# Shaping a nanobody against an Alistipes indistinctus metal-binding protein

The starting design was a 116-residue nanobody (VHH) with no reliably predicted position on its target, a metal-binding protein from Alistipes indistinctus. Every structure here was computed rather than measured, and each effect on binding was a judgment drawn from how a model rated the interface.

Target sequence: MYRTETLTETLPLAELTRRFRNPEKFIAYCRECGRYGHCWACPPYEFDPSEVLAGYTVAWIAGIRIIPDEALRNRLATPEEATEAGREMLARVRAAVDPQLLAIERKHPGSRAFFAGTCFACPEGTCTRHKGIPCRHPDRVRPSLEAFGFDIGAISSELLHNELKWSRDGQLPEYFTLVSALFCAESGDTGTFTLTAQNPIP

Starting nanobody: QLQLVESGGGLVQAGGSMRLSCAASGSTSSLLSGWHRQAPGKQRELVAAIYKDKTDYDDSVKGRFTISRDNTKNTVYLQMNSLKVEDTAVYYCARFSYKDFFKVYWGQGTQVTVSS

The predicted pose of the binder on its target:
Amino acid sequence: MYRTETLTETLPLAELTRRFRNPEKFIAYCRECGRYGHCWACPPYEFDPSEVLAGYTVAWIAGIRIIPDEALRNRLATPEEATEAGREMLARVRAAVDPQLLAIERKHPGSRAFFAGTCFACPEGTCTRHKGIPCRHPDRVRPSLEAFGFDIGAISSELLHNELKWSRDGQLPEYFTLVSALFCAESGDTGTFTLTAQNPIP
Amino acid sequence: QLQLVESGGGLVQAGGSMRLSCAASGSTSSLLSGWHRQAPGKQRELVAAIYKDKTDYDDSVKGRFTISRDNTKNTVYLQMNSLKVEDTAVYYCARFSYKDFFKVYWGQGTQVTVSS
């Protein structure tokens, strides 16, 4: 189906923020998203992201490159099939990685995970935010870096040295990139952090 | 910091009732309040939650369990009726501070054992 490669970097959070954060530009995309105000992990927030960031000093950035097998590419006959295959691969990798990131967070007091995209804690379309009902998974809900105004493209290319690839003519890109993070209050043991995406069972 | 103390657990026969209480050391009226449970060998799971007078329940307890709160006492309750053996677990109360960037406060847990 696919294979994965992991890319990591550790740097001061102040540097990450200075180089890659532009909330006016990147949170504006969230306003056009159907999840804006409908997902607890998405803007608008009842807290100030800048104040949250001030509680941390170190960023551990983890990129997961997802590389579809050539056989899979050759099997996909339509743009819709390619889009659906891409969504499935991303969801499978997130299902493996997000719990590991939360486990690292739990072992390191003062740290906080940022996921590589929208919240997957609930079945698709069932987040309770738009109904005013409490989040069903308060221990698992986390924002993404882009929801906090970070430029994921620049982080991937400039920090992780990993060019983002885009779909052409409705085909799968050469690879996908998921960017997650753990922000820490101290520089601690970030060198021991690992994430392993498990290949799917066919 | 905010501390949560559960009480009310113990042994009860199937079909019986039990009420759990969770007192907080400070005001929690602005926080999501909930009860979770963890049975032996299983992961902790949400049972019931209350926020701004909205409630939510796991399907396995709907119609049998009722969450409520008394803001003047900083206390949240779980009324459990028609108890079943599968409700046996350690019950943890929780408070969730969305405004403090998803901070979760947990109690120490109280054992509920339902015998047949």

Residues are numbered sequentially along each chain, without an antibody numbering scheme.

## The CDR3 and CDR2 loops

The first variant combined D56Y in the binder's CDR2 with K99G and F101N in CDR3, and it was expected to be a weaker binder than the start. It removed two charges, added an aromatic ring to one loop and took a ring from the other. Neither design could be placed with confidence, so contacts could not explain the result.

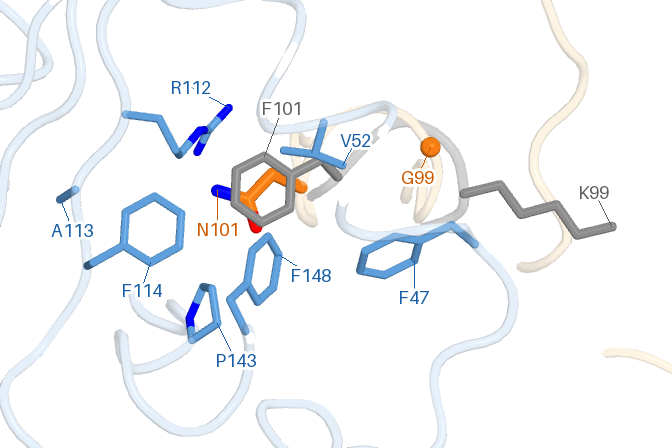
Binder substitutions F101N and K99G, with old side chains in gray, new ones in orange and target residues, including F47, V52 and R112, in blue. Throughout, dashed lines are the polar contacts of just the one model drawn; the text goes by what most predictions agree on, which may be fewer bonds.

T55A, Y98A and F101Y, again made on the starting design, were predicted to weaken binding. The alanines trimmed side chains in CDR2 and CDR3, while position 101 kept its ring and gained a hydroxyl. The nanobody's placement remained uncertain, and the three effects could not be separated.

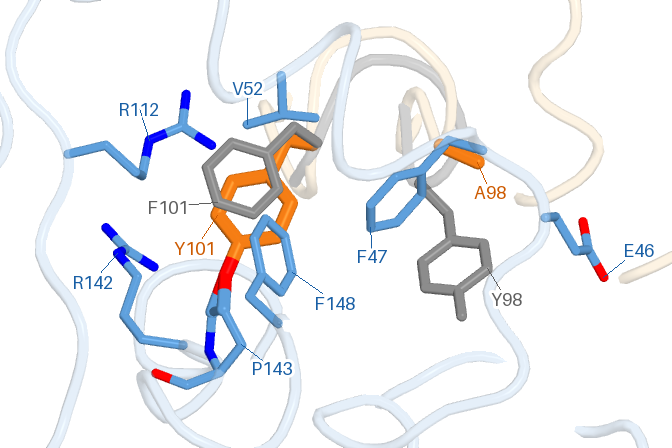
Binder substitutions F101Y and Y98A, with target residues including E46, F47 and R112.

F101N alone was also expected to give a weaker binder. A small polar amide replaced a large hydrophobic ring, which the prediction disfavored in this background, although there was no dependable pose to show why.

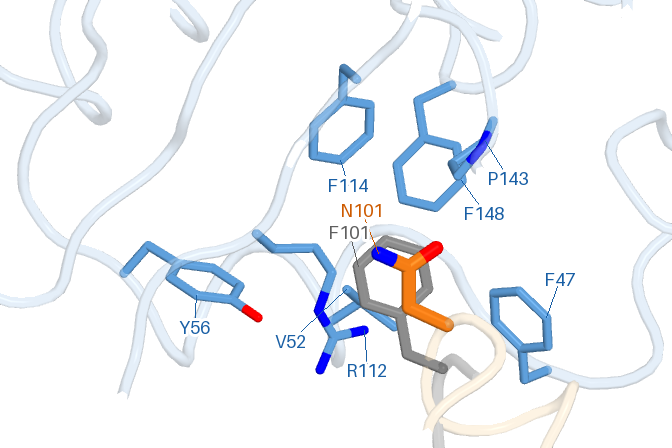
Binder substitution F101N, with target residues including F47, V52, F114 and F148.

Placing an acid at the same position, F101D, was predicted to weaken binding. Aspartate resembles asparagine in size, but its charge makes it more costly to bury. Whether burial mattered here could not be told without a settled pose.

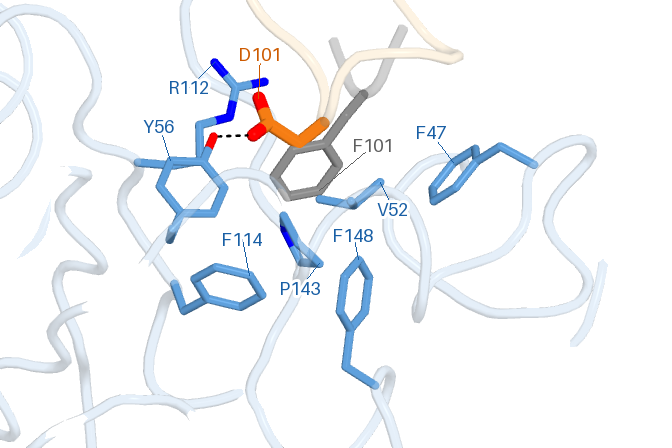
Binder substitution F101D, with target residues including F47, R112 and P143.

The variant carrying D58Y, F102D and V104N was expected to be a weaker binder than the start. Two hydrophobic CDR3 side chains became charged or polar, and CDR2 traded an acid for an aromatic ring. Losing nonpolar surface may have mattered, but no reliable contacts supported that inference.

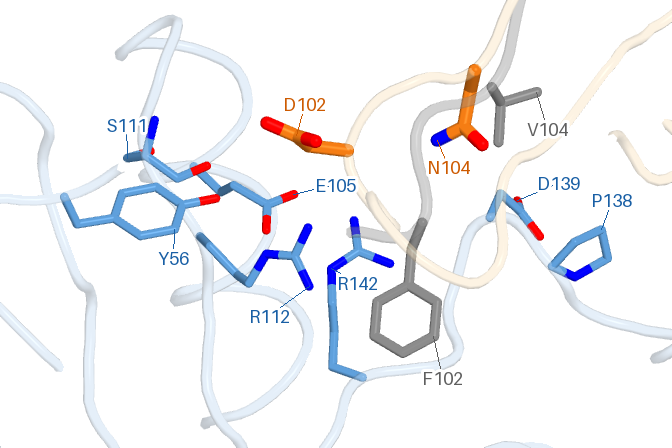
Binder substitutions F102D and V104N, with the old binder laid onto the new pose and target residues including R112, P138 and D139.

Next came Y98E, F101K and K103W, which together were predicted to weaken binding. Two CDR3 aromatics gave way to charged residues, and a lysine became a bulky tryptophan. The complex was again too uncertain to interpret.

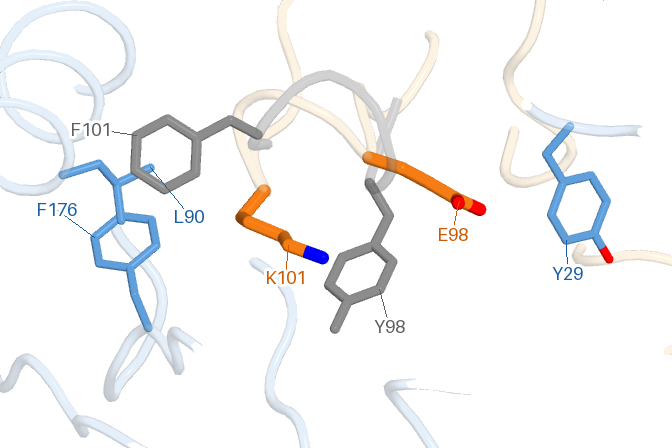
Binder substitutions F101K and Y98E, with the old binder laid onto the new pose and target residues Y29, L90 and F176.

Pairing K99Y with F101Q was expected to produce a weaker binder. In effect, an aromatic ring moved two places along CDR3 and a positive charge disappeared. No clear pose emerged, and the starting nanobody remained the best design so far.

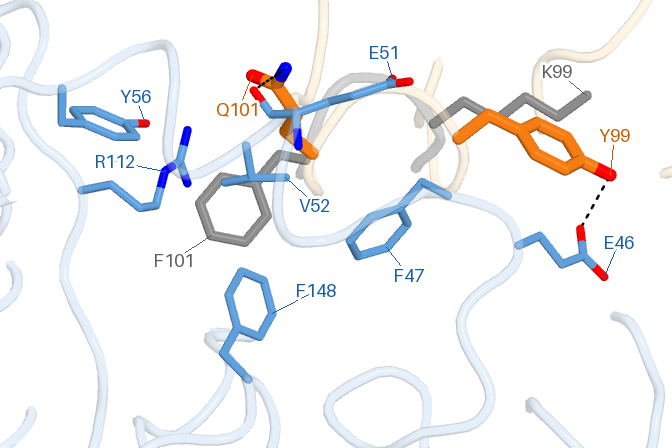
Binder substitutions F101Q and K99Y, with target residues including E46, F47 and V52.

## CDR1, CDR2 and the target loop around P134

The single CDR1 substitution L32Q was predicted to strengthen binding greatly. The nanobody now took up a well-defined position, with its Q32 resting against target P134 and hydrogen bonding to the backbone of target C135. Leucine's side chain cannot make such a bond, so the glutamine amide plausibly helped fix the binder against this loop.

In this pose, binder Y98 also bonded to the C135 backbone, while binder F101 and F102 lay on a largely hydrophobic patch around target F47 and P143. L32Q was carried forward as the best design so far.

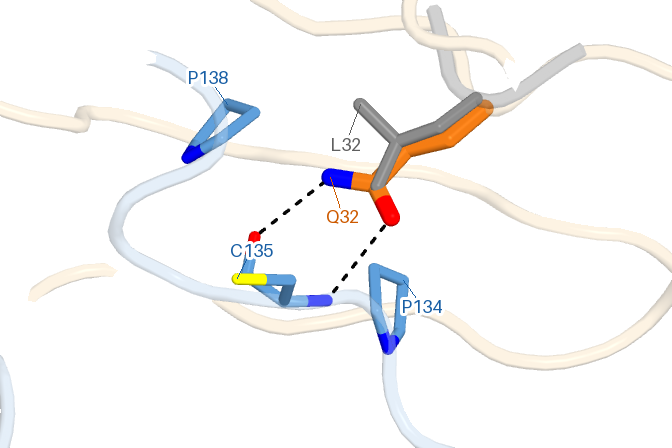
Binder substitution L32Q, with target residues P134, C135 and P138.

On that background, D56K in CDR2 was expected to give a weaker binder. Binder D56 had touched target I133 and formed a salt bridge with target R136. The lysine lay against both residues, bringing its positive charge close to the arginine's. Repulsion between like charges was the likely cause, and the substitution was dropped.

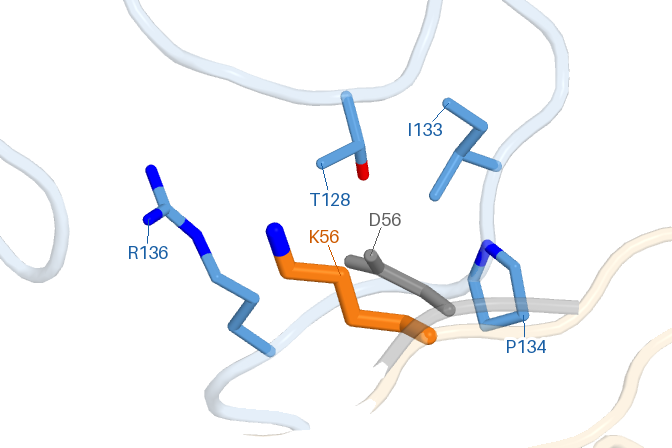
Binder substitution D56K, with target residues including I133, P134 and R136.

K54I in CDR2 together with F96W in CDR3 was predicted to weaken binding. Binder position 54 shifted its contact from target G132 to I133, and the tryptophan kept target P138 but lost V141.

The changes spread further. Binder Y51 lost its hydrogen bond to target E46, and binder Y98 lost both its bond and its packing with target C135. Meanwhile binder Y98, F101 and F102 gained contacts with target F47, Y45 and W40, respectively. The new packing apparently did not make up for the lost polar anchors, and neither substitution was kept.

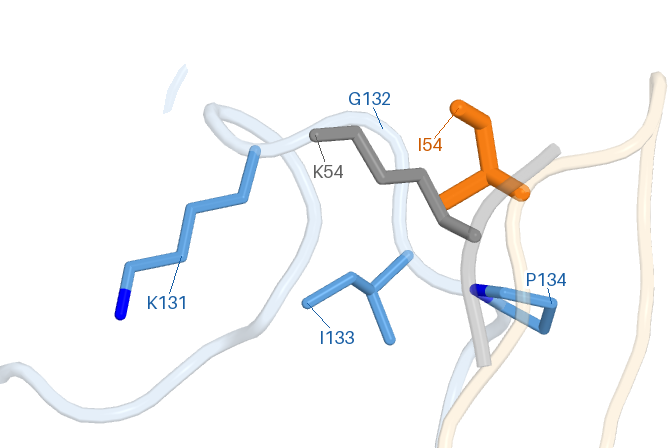
Binder substitution K54I, with target residues K131, G132, I133 and P134.

## CDR3 and the target surfaces around F47 and P138

With K99V, the nanobody was expected to be a much weaker binder than the best design so far. Binder K99 had only grazed target E46 and F47, whereas the valine sat against E46. So small a change in contacts did not explain so large an effect. A branched hydrophobic residue may have suited the nearby acid poorly or altered the loop's shape.

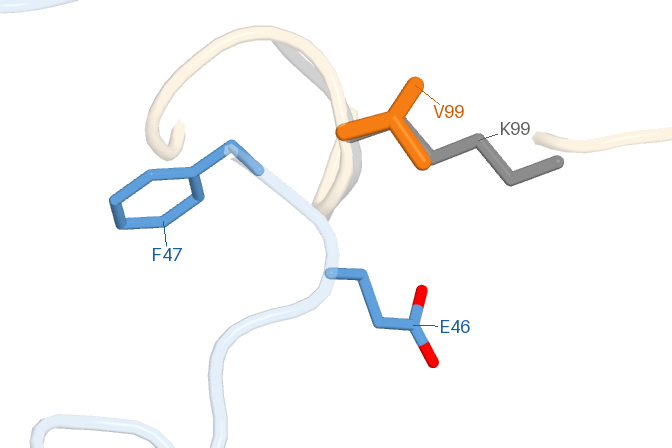
Binder substitution K99V, with target residues E46 and F47.

The pair Y98F and F102I was predicted to weaken binding sharply. Without its hydroxyl, binder residue 98 still touched target W40 and C135, but it lost the hydrogen bond to the C135 backbone and the contact with E46. Binder F102 had spread across target Y45, F47, V141 and P143. The isoleucine instead met target R112 and R142, and its backbone hydrogen bond moved from R112 to R142.

Binder F101 also lost target V52, F114 and its backbone bond to R112, while binder V104 gained target D139. This suggested that CDR3 had slipped, though neither substitution could be blamed alone. Even changes that preserve hydrophobic character can remove an important hydroxyl or shape.

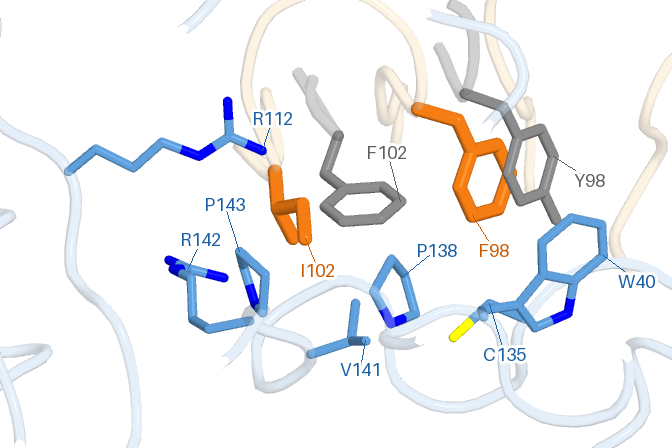
Binder substitutions F102I and Y98F, with target residues including W40, R112, C135 and R142.

The variant with D56Y, F96L and F101N was expected to be a stronger binder than the best design so far. Binder Y56 gave up the aspartate's salt bridge and its contact with target I133, lying instead against target P134 and R136. An aromatic ring can pair well with both proline and arginine, without the repulsion that lysine brought. Binder L96 retained target P138 but lost V141.

Binder F101 had contacted target F47, V52, R112, F114, P143 and F148. The smaller asparagine kept F47, V52 and P143, along with the backbone hydrogen bond to R112, and neighboring binder F102 gained target W40 and A41.

F101N had been disfavored in the starting design, both alone and alongside D56Y and K99G. Its effect may have depended on the pose that came with Q32, or its partners here may have outweighed a cost. All three substitutions were carried forward.

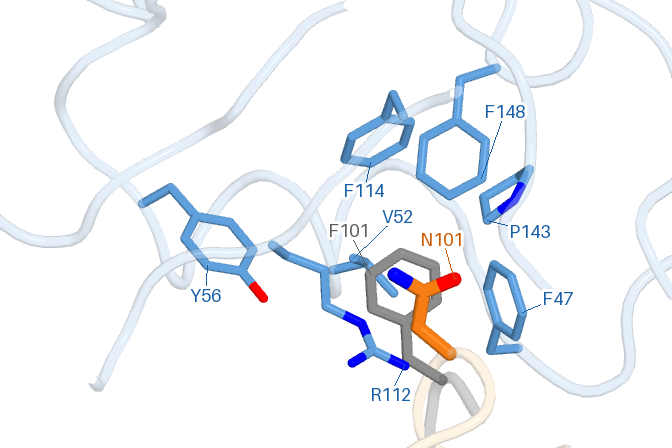
Binder substitution F101N, with target residues including F47, V52, R112 and P143.

Adding D100K and V104L was predicted to strengthen binding. Binder position 100 made no persistent target contact as either aspartate or lysine. Binder V104 had touched target P138, and the longer leucine reached D139 as well. That extra reach offered one explanation, but the charge reversal could also have acted at a distance or through the loop's conformation. Both substitutions joined the best design so far.

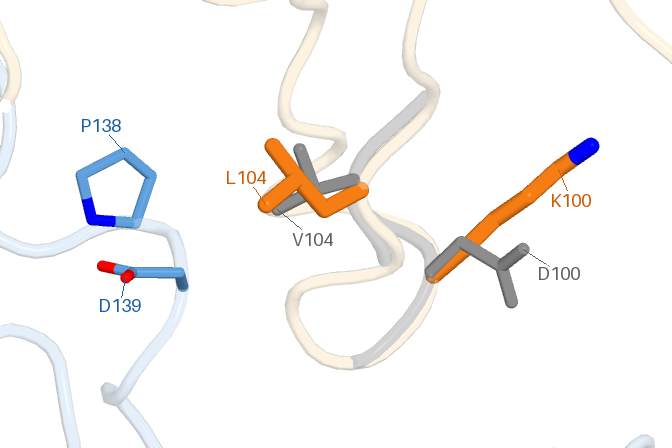
Binder substitutions V104L and D100K, with target residues P138 and D139.

Y98V, K99H and F102V together were expected to make a far weaker binder. Binder Y98 had engaged target W40, E46 and C135, whereas valine merely brushed F47 and lost the hydrogen bond. Binder H99, like the lysine, made only glancing contact with target E46 and F47. Binder V102 kept its backbone bond to target R112 and touched F47 and R112, but gave up W40, A41, Y45, V141 and P143.

Binder N101 also lost target F47, P143 and its bond to R112. New packing between binder Q32 and target C135, and a salt bridge from binder K52 to target E46, did not compensate. The valines were probably too small to replace the aromatic rings, and the variant was set aside.

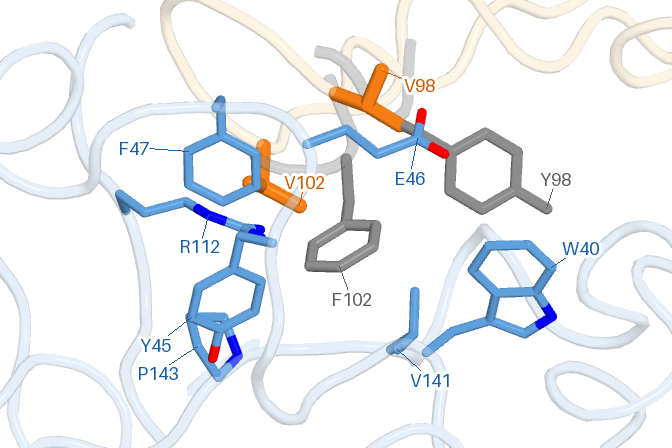
Binder substitutions F102V and Y98V, with target residues including W40, Y45, F47 and R112.

## The interface as a whole

The best design overall carried L32Q, D56Y, F96L, D100K, F101N and V104L. It had a confidently modelled interface and was expected to be a far stronger binder than the start.

Final nanobody: QLQLVESGGGLVQAGGSMRLSCAASGSTSSLQSGWHRQAPGKQRELVAAIYKDKTYYDDSVKGRFTISRDNTKNTVYLQMNSLKVEDTAVYYCARLSYKKNFKLYWGQGTQVTVSS

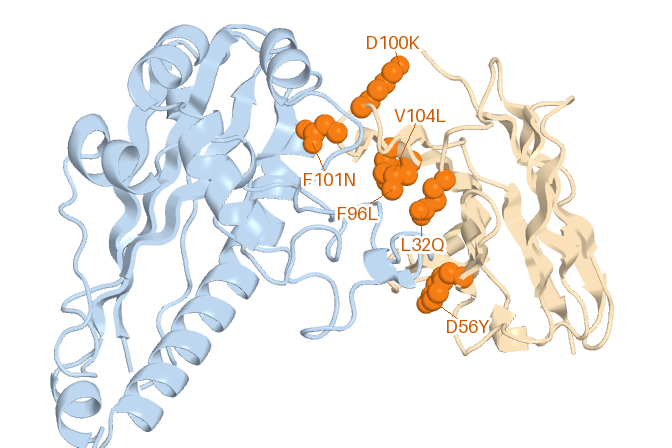
The final complex, with the target in pale blue, the binder in pale orange and side chains that differ from the start as orange spheres.

The predictions favored a binder that held the target loop from G132 to D139 through both hydrogen bonds and packing. Glutamine at binder position 32, the only gain traced to a single substitution, and tyrosine at 98 both bonded to the target's C135 backbone. Around them, binder A49, Y51 and Y56 covered target P134, binder L46 and Y56 met target R136, and leucines at 96 and 104 rested on target P138.

On the adjoining surface, the predictions favored a phenylalanine at binder position 102 spanning target W40, Y45 and P143, backbone bonds from positions 101 and 102 to target R112, and a hydrogen bond from binder Y51 to target E46. Asparagine at 101 was favored only in company with other substitutions. The changes to avoid, by these predictions, were a positive charge at binder position 56, valine at 99, the pairing of K54I with F96W, and combinations that removed both the tyrosine at 98 and the phenylalanine at 102.